Side-chain replacements in an antibody against a head-tail adaptor protein

The target is a head-tail adaptor protein, modelled with this sequence: MRDPRKNPVPGDVLTRFGTTREVTATKQNDRGTVTNVVYRHPAVDLPETEATIASWRGWAKQDAMVVREGTA

The starting antibody Fv, numbered sequentially along each chain, is: VH: QVQLVQSGAEVKKPGSSVKVSCKASGYTIDDFVIHWVRQAPGQGLEWIGVILPENGNLAYNQKFKGRATITADKSTSTAYMELSSLRSEDTAVYYCARPADPYYYNEKSQGVWGQGTLVTVSS VL: QIQLTQSPSSLSASVGDRVTITCSASSSISYVYWYQQKPGKAPKAWIYKTSILESGVPSRFSGSGSGTDYTLTISSLQPEDFATYYCQQIQHVPATFGGGTKVEIK

In silico complex, binder last:
Amino acid sequence: MRDPRKNPVPGDVLTRFGTTREVTATKQNDRGTVTNVVYRHPAVDLPETEATIASWRGWAKQDAMVVREGTA
Amino acid sequence: QVQLVQSGAEVKKPGSSVKVSCKASGYTIDDFVIHWVRQAPGQGLEWIGVILPENGNLAYNQKFKGRATITADKSTSTAYMELSSLRSEDTAVYYCARPADPYYYNEKSQGVWGQGTLVTVSS
Amino acid sequence: QIQLTQSPSSLSASVGDRVTITCSASSSISYVYWYQQKPGKAPKAWIYKTSILESGVPSRFSGSGSGTDYTLTISSLQPEDFATYYCQQIQHVPATFGGGTKVEIK
């Protein structure tokens, strides 16, 4: 079973106390390993943000909850 | 307890600038948007702009013609709003606010407003 | 930008009355926030995501709506409900407020 906190895909929506992130894209290295996560804040129309996969996982470990899994 | 505490009242001359601070306590400022809003005497609420301190993403109300500058300092958990080229019509109470997250519910995600900072612009 | 029009701009009602305030958006949005502001005080977060009461808000308050039409209702007005109520949207930049509805007790 996929864990969006560890292995995000486009369409995943996670919320952590006071903020919500929706994954819009991922970026991969030559081996197909996800290296970066692109996300937006669906609560407010701000520019997309790009984070390393390590930064995403660090954020998600701090009590993030999965609101919706993506289908992409 | 989640709080937003703002800097004190200021009296300014036309053409000068003001920088209002908004210190967050009881939570980590990084992940929450901070909105800036003002209210002229006897008037409604007017939105100035928003910042996400995590990465510095921001947006402004075009009405301020680039006169407003919103910043945040994560190390001090403080957001700032600077308004330049002040005019008498900029006399207002300035607020910072953290809205409740519409996708995430618990008692710690509640909306919070600062107490307000009166800025008076007079010659 | 999304214009929010509140109706009425003011009203006067008796303790115990049912009060309804409307907030109409110029184009479809997903939800609104509501704030209560008493004279000389900062606004307080009151209702978020259209219908969810902030902590400590009395159950006589409710919110509803979708698309362009949103309401705040007070089922039985109390003296402490004297205030101005604002709706807001933040989904679309620039974020916008309604003009406010001042509720006065007769």
């Amino acid at each position: 079973m996929r864990d969006p906190r560890k292995n995000p895909v486009p369409g995943d929506v996670l919320t952590r106390f006071g903020t919500t992130r929706e994954v819009t894209a991922t970026k991969q290295n030559d081996r197909g390993t996800v290296t970066n996560v692109v996300y937006r804040h669906p609560a407010v129309d701000l520019p997309e943000t790009e984070a390393t996969i390590a930064s995403w996982r660090g954020w998600a470990k701090q009590d993030a909850m999965v609101v919706r899994e993506g289908t992409a | 307890q989640v709080q937003l505490v703002q800097s004190g009242a200021e009296v300014k001359k036309p053409g000068s600038s003001v920088k209002v601070s908004c210190k967050a306590s009881g939570y980590t400022i990084d992940d929450f948007v901070i909105h800036w809003v003002r209210q002229a005497p006897g008037q409604g609420l007017e939105w100035i702009g928003v910042i996400l301190p995590e990465n510095g993403n921001l947006a402004y109300n075009q009405k301020f013609k680039g006169r407003a500058t919103i910043t945040a300092d994560k190390s001090t958990s403080t957001a700032y709003m600077e308004l330049s080229s002040l005019r008498s019509e900029d006399t207002a109470v300035y607020y910072c606010a953290r809205p409740a997250d519409p996708y995430y519910y618990n008692e710690k995600s509640q909306g919070v407003w600062g107490q307000g900072t009166l800025v008076t612009v007079s010659s | 930008q999304i214009q929010l029009t509140q109706s009425p701009s003011s009203l006067s009602a008796s303790v115990g009355d049912r009060v309804t305030i409307t907030c109409s958006a110029s184009s479809s949005i997903s939800y609104v926030y509501w704030y209560q502001q008493k004279p000389g005080k900062a606004p307080k977060a009151w209702i978020y995501k259209t219908s969810i009461l902030e902590s400590g808000v009395p159950s006589r308050f409710s919110g509803s709506g979708s698309g362009t039409d949103y309401t705040l209702t007070i089922s039985s007005l109390q003296p402490e409900d004297f205030a101005t109520y604002y709706c807001q949207q933040i989904q679309h930049v620039p974020a916008t407020f309604g003009g406010g509805t001042k509720v006065e007790i007769k």

Every structure and effect described here comes from computational prediction and scoring of the binding interface, not from measurement.

The first variant, light-chain Q91K in CDR-L3, increases predicted affinity. The glutamine makes a backbone-to-backbone hydrogen bond with target D45. Lysine keeps it, adds a salt bridge to D45, bonds to the backbone of target P42 and packs against A43. These gains appear to outweigh the nearby positive charge of target R40 and a lost hydrogen bond from light-chain Y31. This becomes the working design.

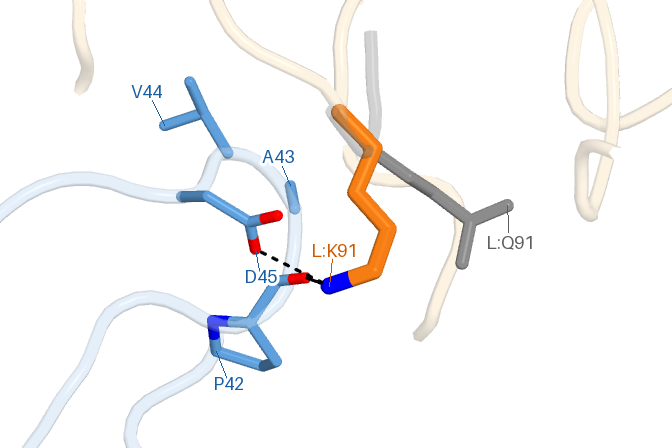
Light-chain Q91K beside target P42, A43, V44 and D45, with the old side chain gray, the new one orange and target residues blue. Each close-up shows one of several predicted models, with close polar atoms joined by dashes; some don't hold up in repeat predictions, and the text doesn't count them.

Heavy-chain D101N + light-chain V93L scores far above the working design. In CDR-H3, the aspartate hydrogen-bonds to target T20 and the T19 backbone, whereas asparagine bonds to T15, T20 and the F17 backbone. An amide can donate hydrogen bonds as well as accept them, which may suit these uncharged partners. In CDR-L3, valine only grazes target V44 and D45, while the longer leucine packs against both and L46. The contributions cannot be separated, and both replacements are kept.

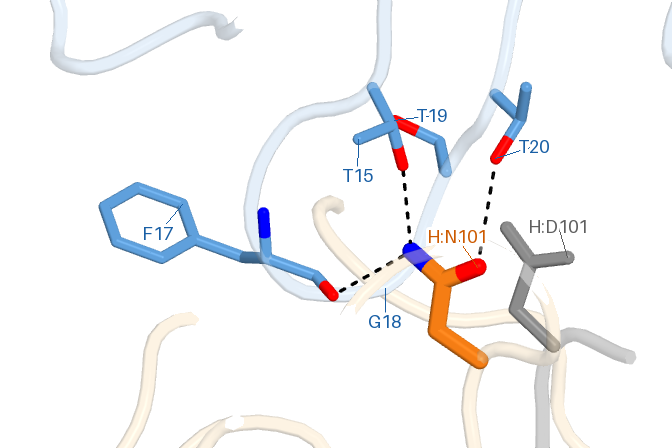
Heavy-chain D101N among target T15, F17, G18, T19 and T20.

With heavy-chain L52P + S109R, predicted affinity decreases sharply. Beforehand, L52 in CDR-H2 rests against target H41, and S109 in CDR-H3 hardly reaches target F17. The variant cannot be placed reliably on the target, so there are no new contacts to interpret. Proline may distort its loop, or arginine may be hard to accommodate. Neither is kept.

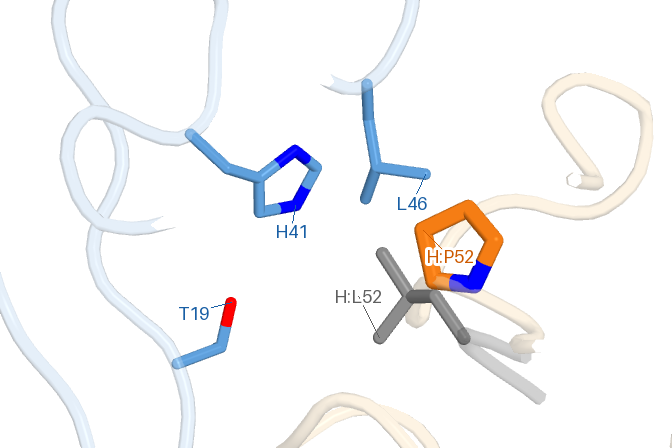
Heavy-chain L52P with target T19, H41 and L46.

Heavy-chain Y103W leaves predicted affinity about the same. Tyrosine and tryptophan both lie against target T15, T20, P42, A43 and V67. The larger ring finds no additional partner from this CDR-H3 position, and the working design retains tyrosine.

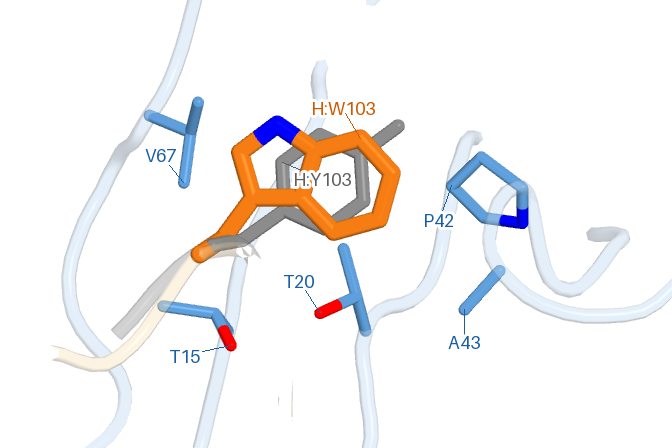
Heavy-chain Y103W beside target T15, T20, P42, A43 and V67.

Predicted affinity increases with heavy-chain N55E + G56D in CDR-H2. The asparagine hydrogen-bonds only to target T49. Glutamate, longer and negatively charged, forms a salt bridge with target R21 and both bonds to and packs against Y39, H41 and T49. Heavy-chain L52 also gains contact with target T19. Position 56 has no lasting target contact before or after, so glutamate is the likelier contributor, though it is not tested alone. Both replacements join the working design.

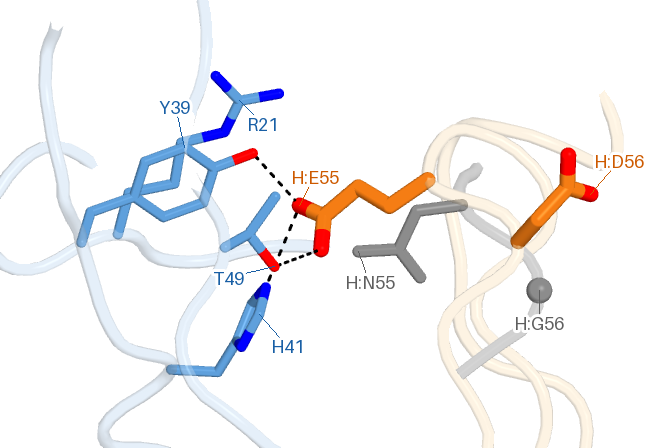
Heavy-chain N55E + G56D with target R21, Y39, H41 and T49.

Heavy-chain E55N + N101D restores two starting residues and scores far below the working design. Position 55 is left with just its hydrogen bond to target T49, giving up R21, Y39 and H41. Aspartate at 101 still bonds to target T20 but loses T15 and the F17 backbone, and the backbone pairing of heavy-chain D31 with target G18 and T19 comes apart. Both polar networks seem to suffer, and the variant is set aside.

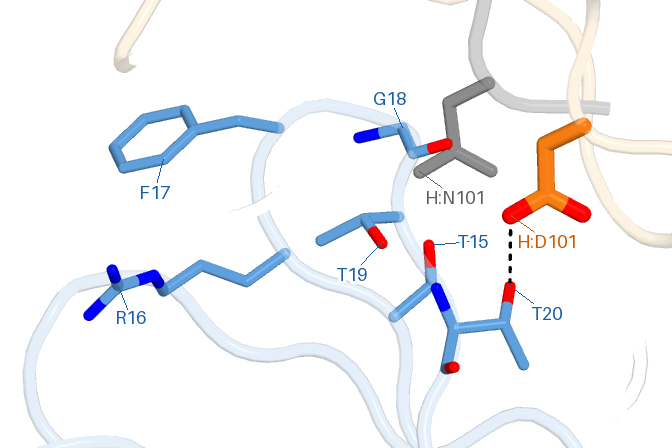
Heavy-chain N101D along the target stretch from T15 to T20.

Heavy-chain S109K + light-chain L93F brings a large decrease in predicted affinity. Lysine, like serine, only brushes target F17. Phenylalanine keeps leucine's packing against target V44, D45 and L46 and adds a backbone hydrogen bond to D45, so the local contacts do not explain the drop. Elsewhere, heavy-chain E54 loses its salt bridge to target R21, and light-chain K91 its packing against target A43. The interface may be shifting around a bulkier residue. Neither replacement is carried forward.

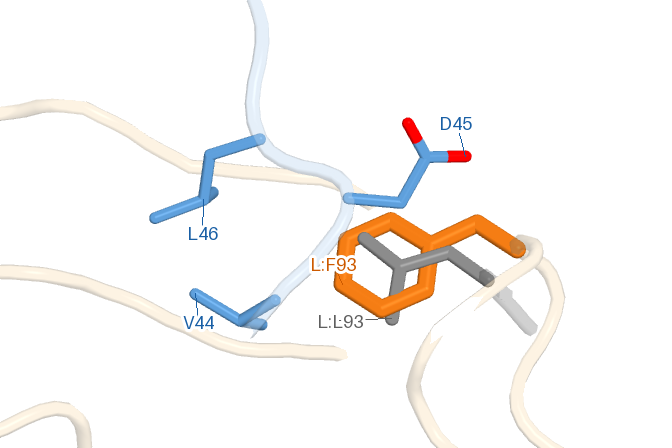
Light-chain L93F next to target V44, D45 and L46.

The variant light-chain I90S + L93Y scores below the working design. Serine trades isoleucine's packing against target V44 for hydrogen bonds to the A43 and D45 backbones. Tyrosine contacts target D45 but lacks leucine's hold on V44 and L46, while light-chain K91 loses its contacts with target P42 and A43. New polar contacts seem a poor exchange for nonpolar cover over this target loop, so the isoleucine and leucine stay.

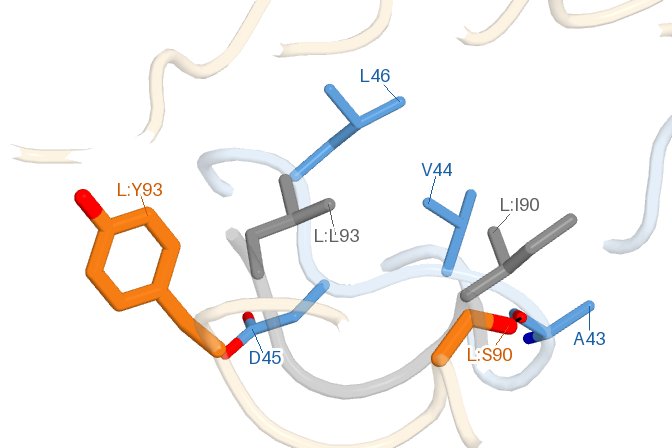
Light-chain I90S + L93Y with target A43, V44, D45 and L46.

Heavy-chain E55D + N101D decreases predicted affinity. Aspartate at 55 has glutamate's charge but is a carbon shorter. It still bonds to target Y39 and T49, yet no longer engages R21 or H41, which suggests that reach matters along with charge. At 101, aspartate keeps the packing against target G18 but none of asparagine's hydrogen bonds. Either change could account for the decrease, and both are dropped.

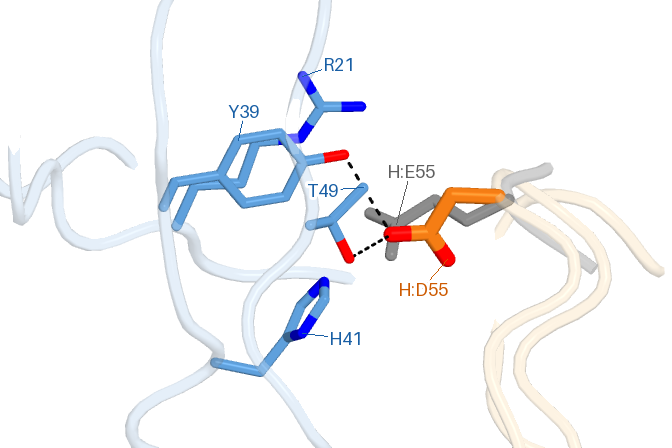
Heavy-chain E55D near target R21, Y39, H41 and T49.

Heavy-chain N101D + light-chain H92K scores below the working design. Histidine and lysine at light-chain 92 both merely skim target D45. Aspartate at heavy-chain 101 loses the bonds to target T15, T20 and the F17 backbone, and heavy-chain D31 loses contacts with target F17 and G18. Each variant that restores this aspartate fares worse, which points to a preference for asparagine, although another replacement always accompanies it. The working design is unchanged.

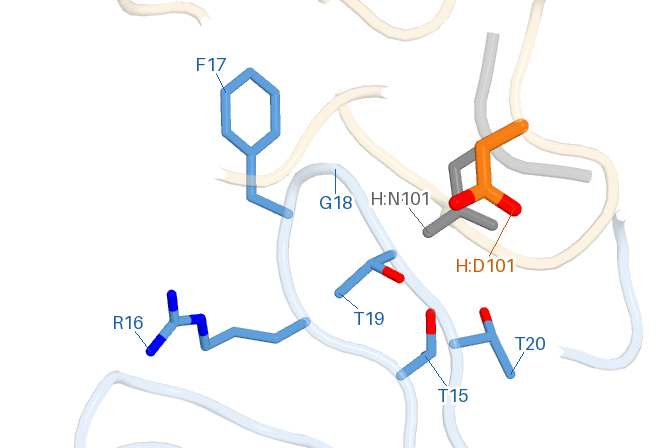
Heavy-chain N101D with target T15, R16, F17, G18, T19 and T20.

Predicted affinity holds roughly steady with heavy-chain F32G + Y104A. F32 packs against target F17 and G18, and Y104 against target T15, F17 and M65, while their small successors make only glancing contact. Heavy-chain D31 rearranges, losing its salt bridge to target R16 and bonding differently to the G18 and T19 backbones. That may compensate in part, but the contacts do not fully explain why removing both rings costs so little. The variant is not adopted.

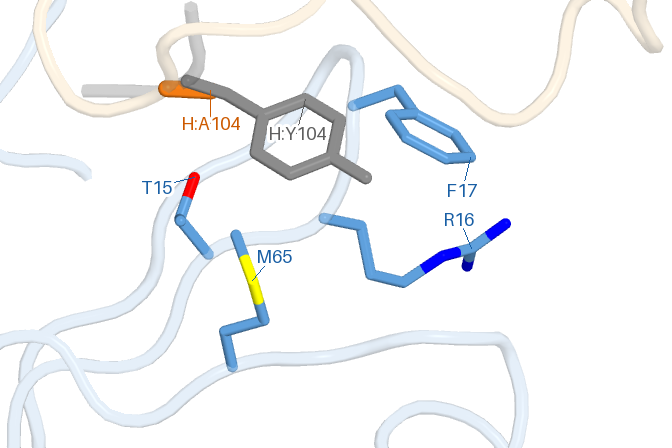
Heavy-chain Y104A beside target T15, R16, F17 and M65.

Heavy-chain P102A + Y104F scores about level with the working design. Alanine gives up proline's contact with target A43. Phenylalanine keeps tyrosine's packing against target T15 and M65, though not F17. These CDR-H3 contacts appear to be dispensable, but with nothing gained, proline and tyrosine remain.

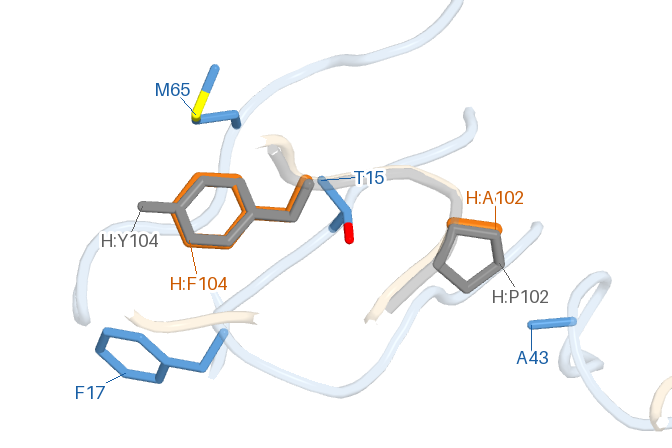
Heavy-chain P102A + Y104F with target T15, F17, A43 and M65.

Heavy-chain D30T makes no clear difference to predicted affinity. Neither side chain holds a steady target contact from this CDR-H1 position, which probably explains why removing the charge matters little. Heavy-chain L52 loses its packing against target T19 at no evident cost. Aspartate stays.

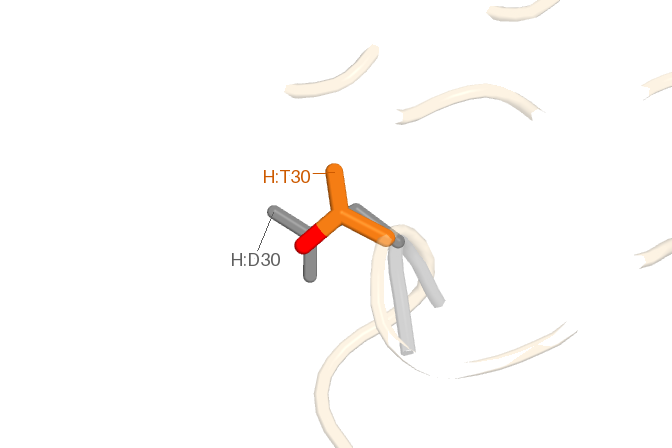
Heavy-chain D30T, with no target residue near enough to draw.

With heavy-chain L52R + N57R, the design scores far below the working one. Leucine at 52 packs against target T19, H41 and L46. Arginine there bonds to T19, but leaves L46 and brings positive charge close to target R21. At 57, arginine exchanges asparagine's hydrogen bonds to target T49 and the P47 backbone for a bond to the E48 backbone. Heavy-chain E55 also loses its bond to target T49. Charge repulsion and a disturbed polar network are both plausible causes, and the pair is discarded.

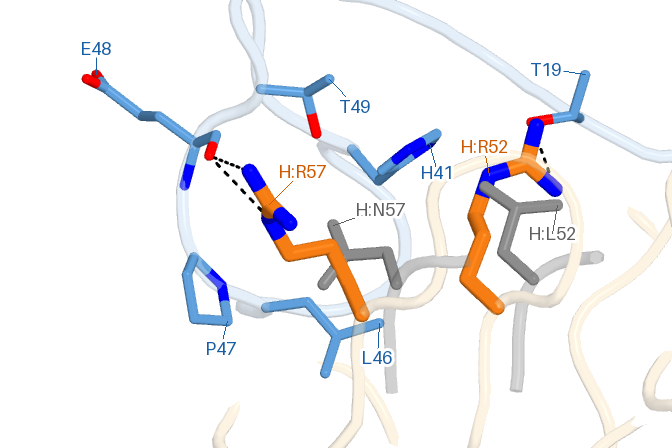
Heavy-chain L52R + N57R among target T19, H41, L46, P47, E48 and T49.

Light-chain L93I leaves predicted affinity essentially unchanged. Isoleucine packs against target V44 and D45 as leucine does, but misses L46. An aliphatic side chain of this size seems sufficient with either branching pattern. The working design keeps leucine.

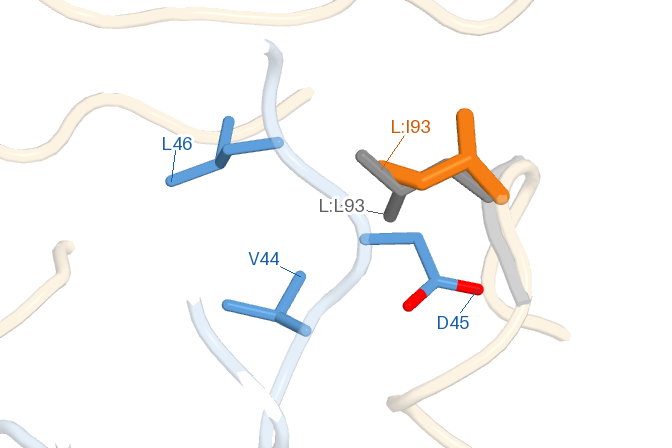
Light-chain L93I beside target V44, D45 and L46.

Heavy-chain Y103F scores on a par with the working design. Phenylalanine preserves the packing against target T15, T20, P42 and A43 and also touches V67. Together with the tryptophan variant, this suggests that the patch accepts various aromatic rings and has no need for the hydroxyl. Tyrosine is retained.

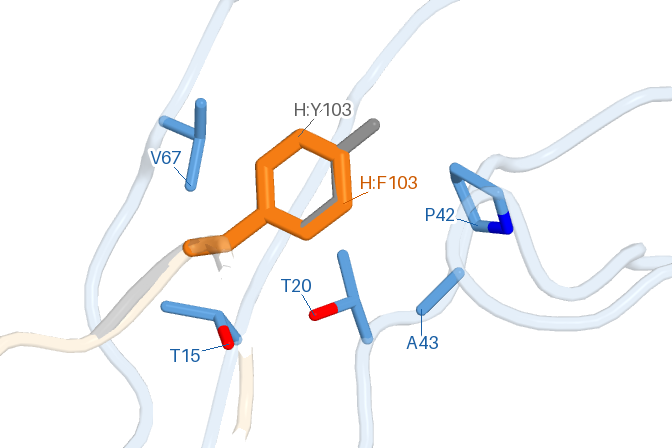
Heavy-chain Y103F with target T15, T20, P42, A43 and V67.

Heavy-chain N57I decreases predicted affinity steeply. Isoleucine still packs against target L46, but its nonpolar side chain cannot make asparagine's hydrogen bonds to target T49 and the P47 backbone. Light-chain K91 also loses packing against target D45. Because this replacement comes alone, it shows that position 57 matters, most likely through the same bonds that arginine loses. Asparagine stays.

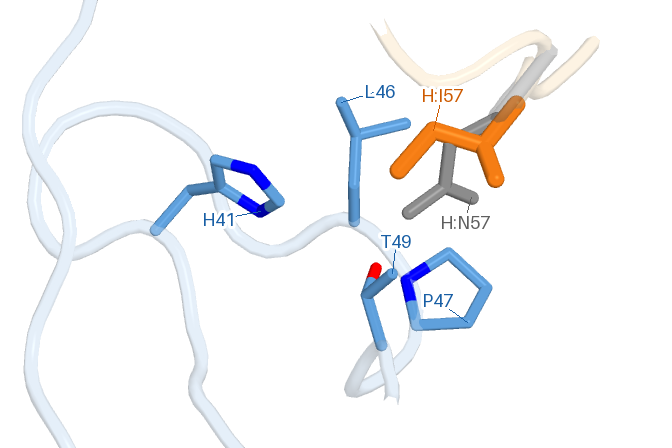
Heavy-chain N57I near target H41, L46, P47 and T49.

Heavy-chain V33F in CDR-H1 scores about the same as the working design. Valine scarcely reaches target V44 and L46, whereas phenylalanine packs against both, along with T19 and H41. Meanwhile heavy-chain E54 loses its salt bridge to target R21, and heavy-chain E55 its packing against target H41. The gains and losses may cancel, and the replacement is not kept.

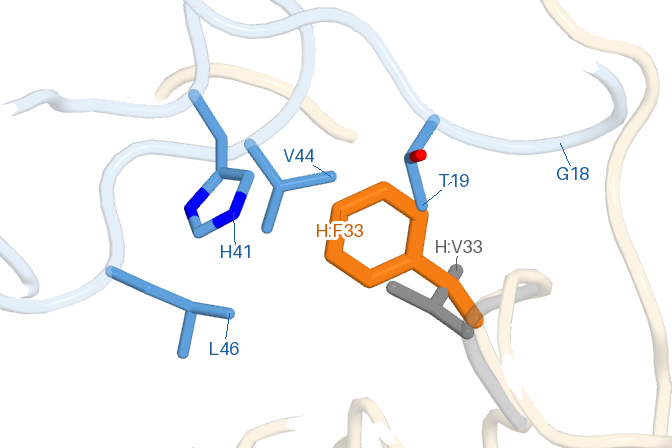
Heavy-chain V33F among target G18, T19, H41, V44 and L46.

The best design overall carries heavy-chain N55E + G56D + D101N and light-chain Q91K + V93L. It scores far above the start, and its interface is predicted with confidence. Its sequence is: VH: QVQLVQSGAEVKKPGSSVKVSCKASGYTIDDFVIHWVRQAPGQGLEWIGVILPEEDNLAYNQKFKGRATITADKSTSTAYMELSSLRSEDTAVYYCARPANPYYYNEKSQGVWGQGTLVTVSS VL: QIQLTQSPSSLSASVGDRVTITCSASSSISYVYWYQQKPGKAPKAWIYKTSILESGVPSRFSGSGSGTDYTLTISSLQPEDFATYYCQQIKHLPATFGGGTKVEIK

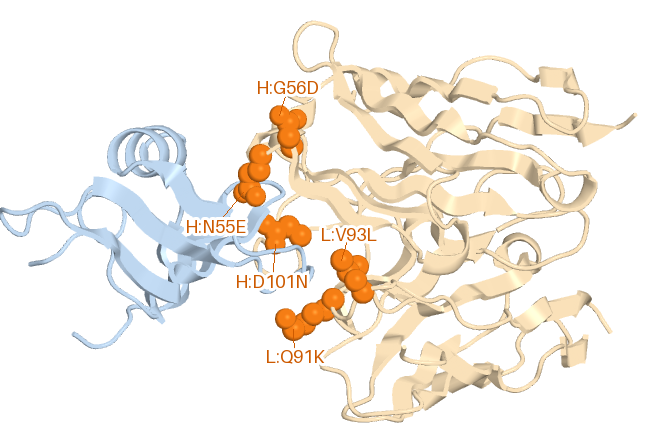
The whole final complex, with the target pale blue, the antibody pale orange and side chains that differ from the start as orange spheres.

Against this target, the predictions favor polar side chains of well-matched length and charge. On the heavy chain, that means glutamate at 55 to reach target R21, Y39, H41 and T49, asparagine at 57 to bond with target T49 and the P47 backbone, and asparagine at 101 for target T15, T20 and the F17 backbone. On the light chain, they favor lysine at 91 opposite target D45, with isoleucine at 90 and leucine or isoleucine at 93 covering target V44. The evidence is most direct for heavy-chain 57 and light-chain 91, since the other preferences rest largely on paired replacements.

The predictions allow more freedom at heavy-chain 103, where tyrosine, phenylalanine and tryptophan score alike, and they tolerate the replacements tried at heavy-chain 30, 32, 33, 102 and 104. They disfavor swapping the amide at heavy-chain 57 for a nonpolar side chain. Judging from paired variants, they also argue against a shorter side chain at heavy-chain 55, aspartate at 101, proline or arginine at 52, a positive charge at 109, and an aromatic ring at light-chain 93. Extra bulk alone brings no predicted gain at heavy-chain 33 or 103, and the highest-scoring designs are those that keep the hydrogen bonds around target T20 and T49 intact.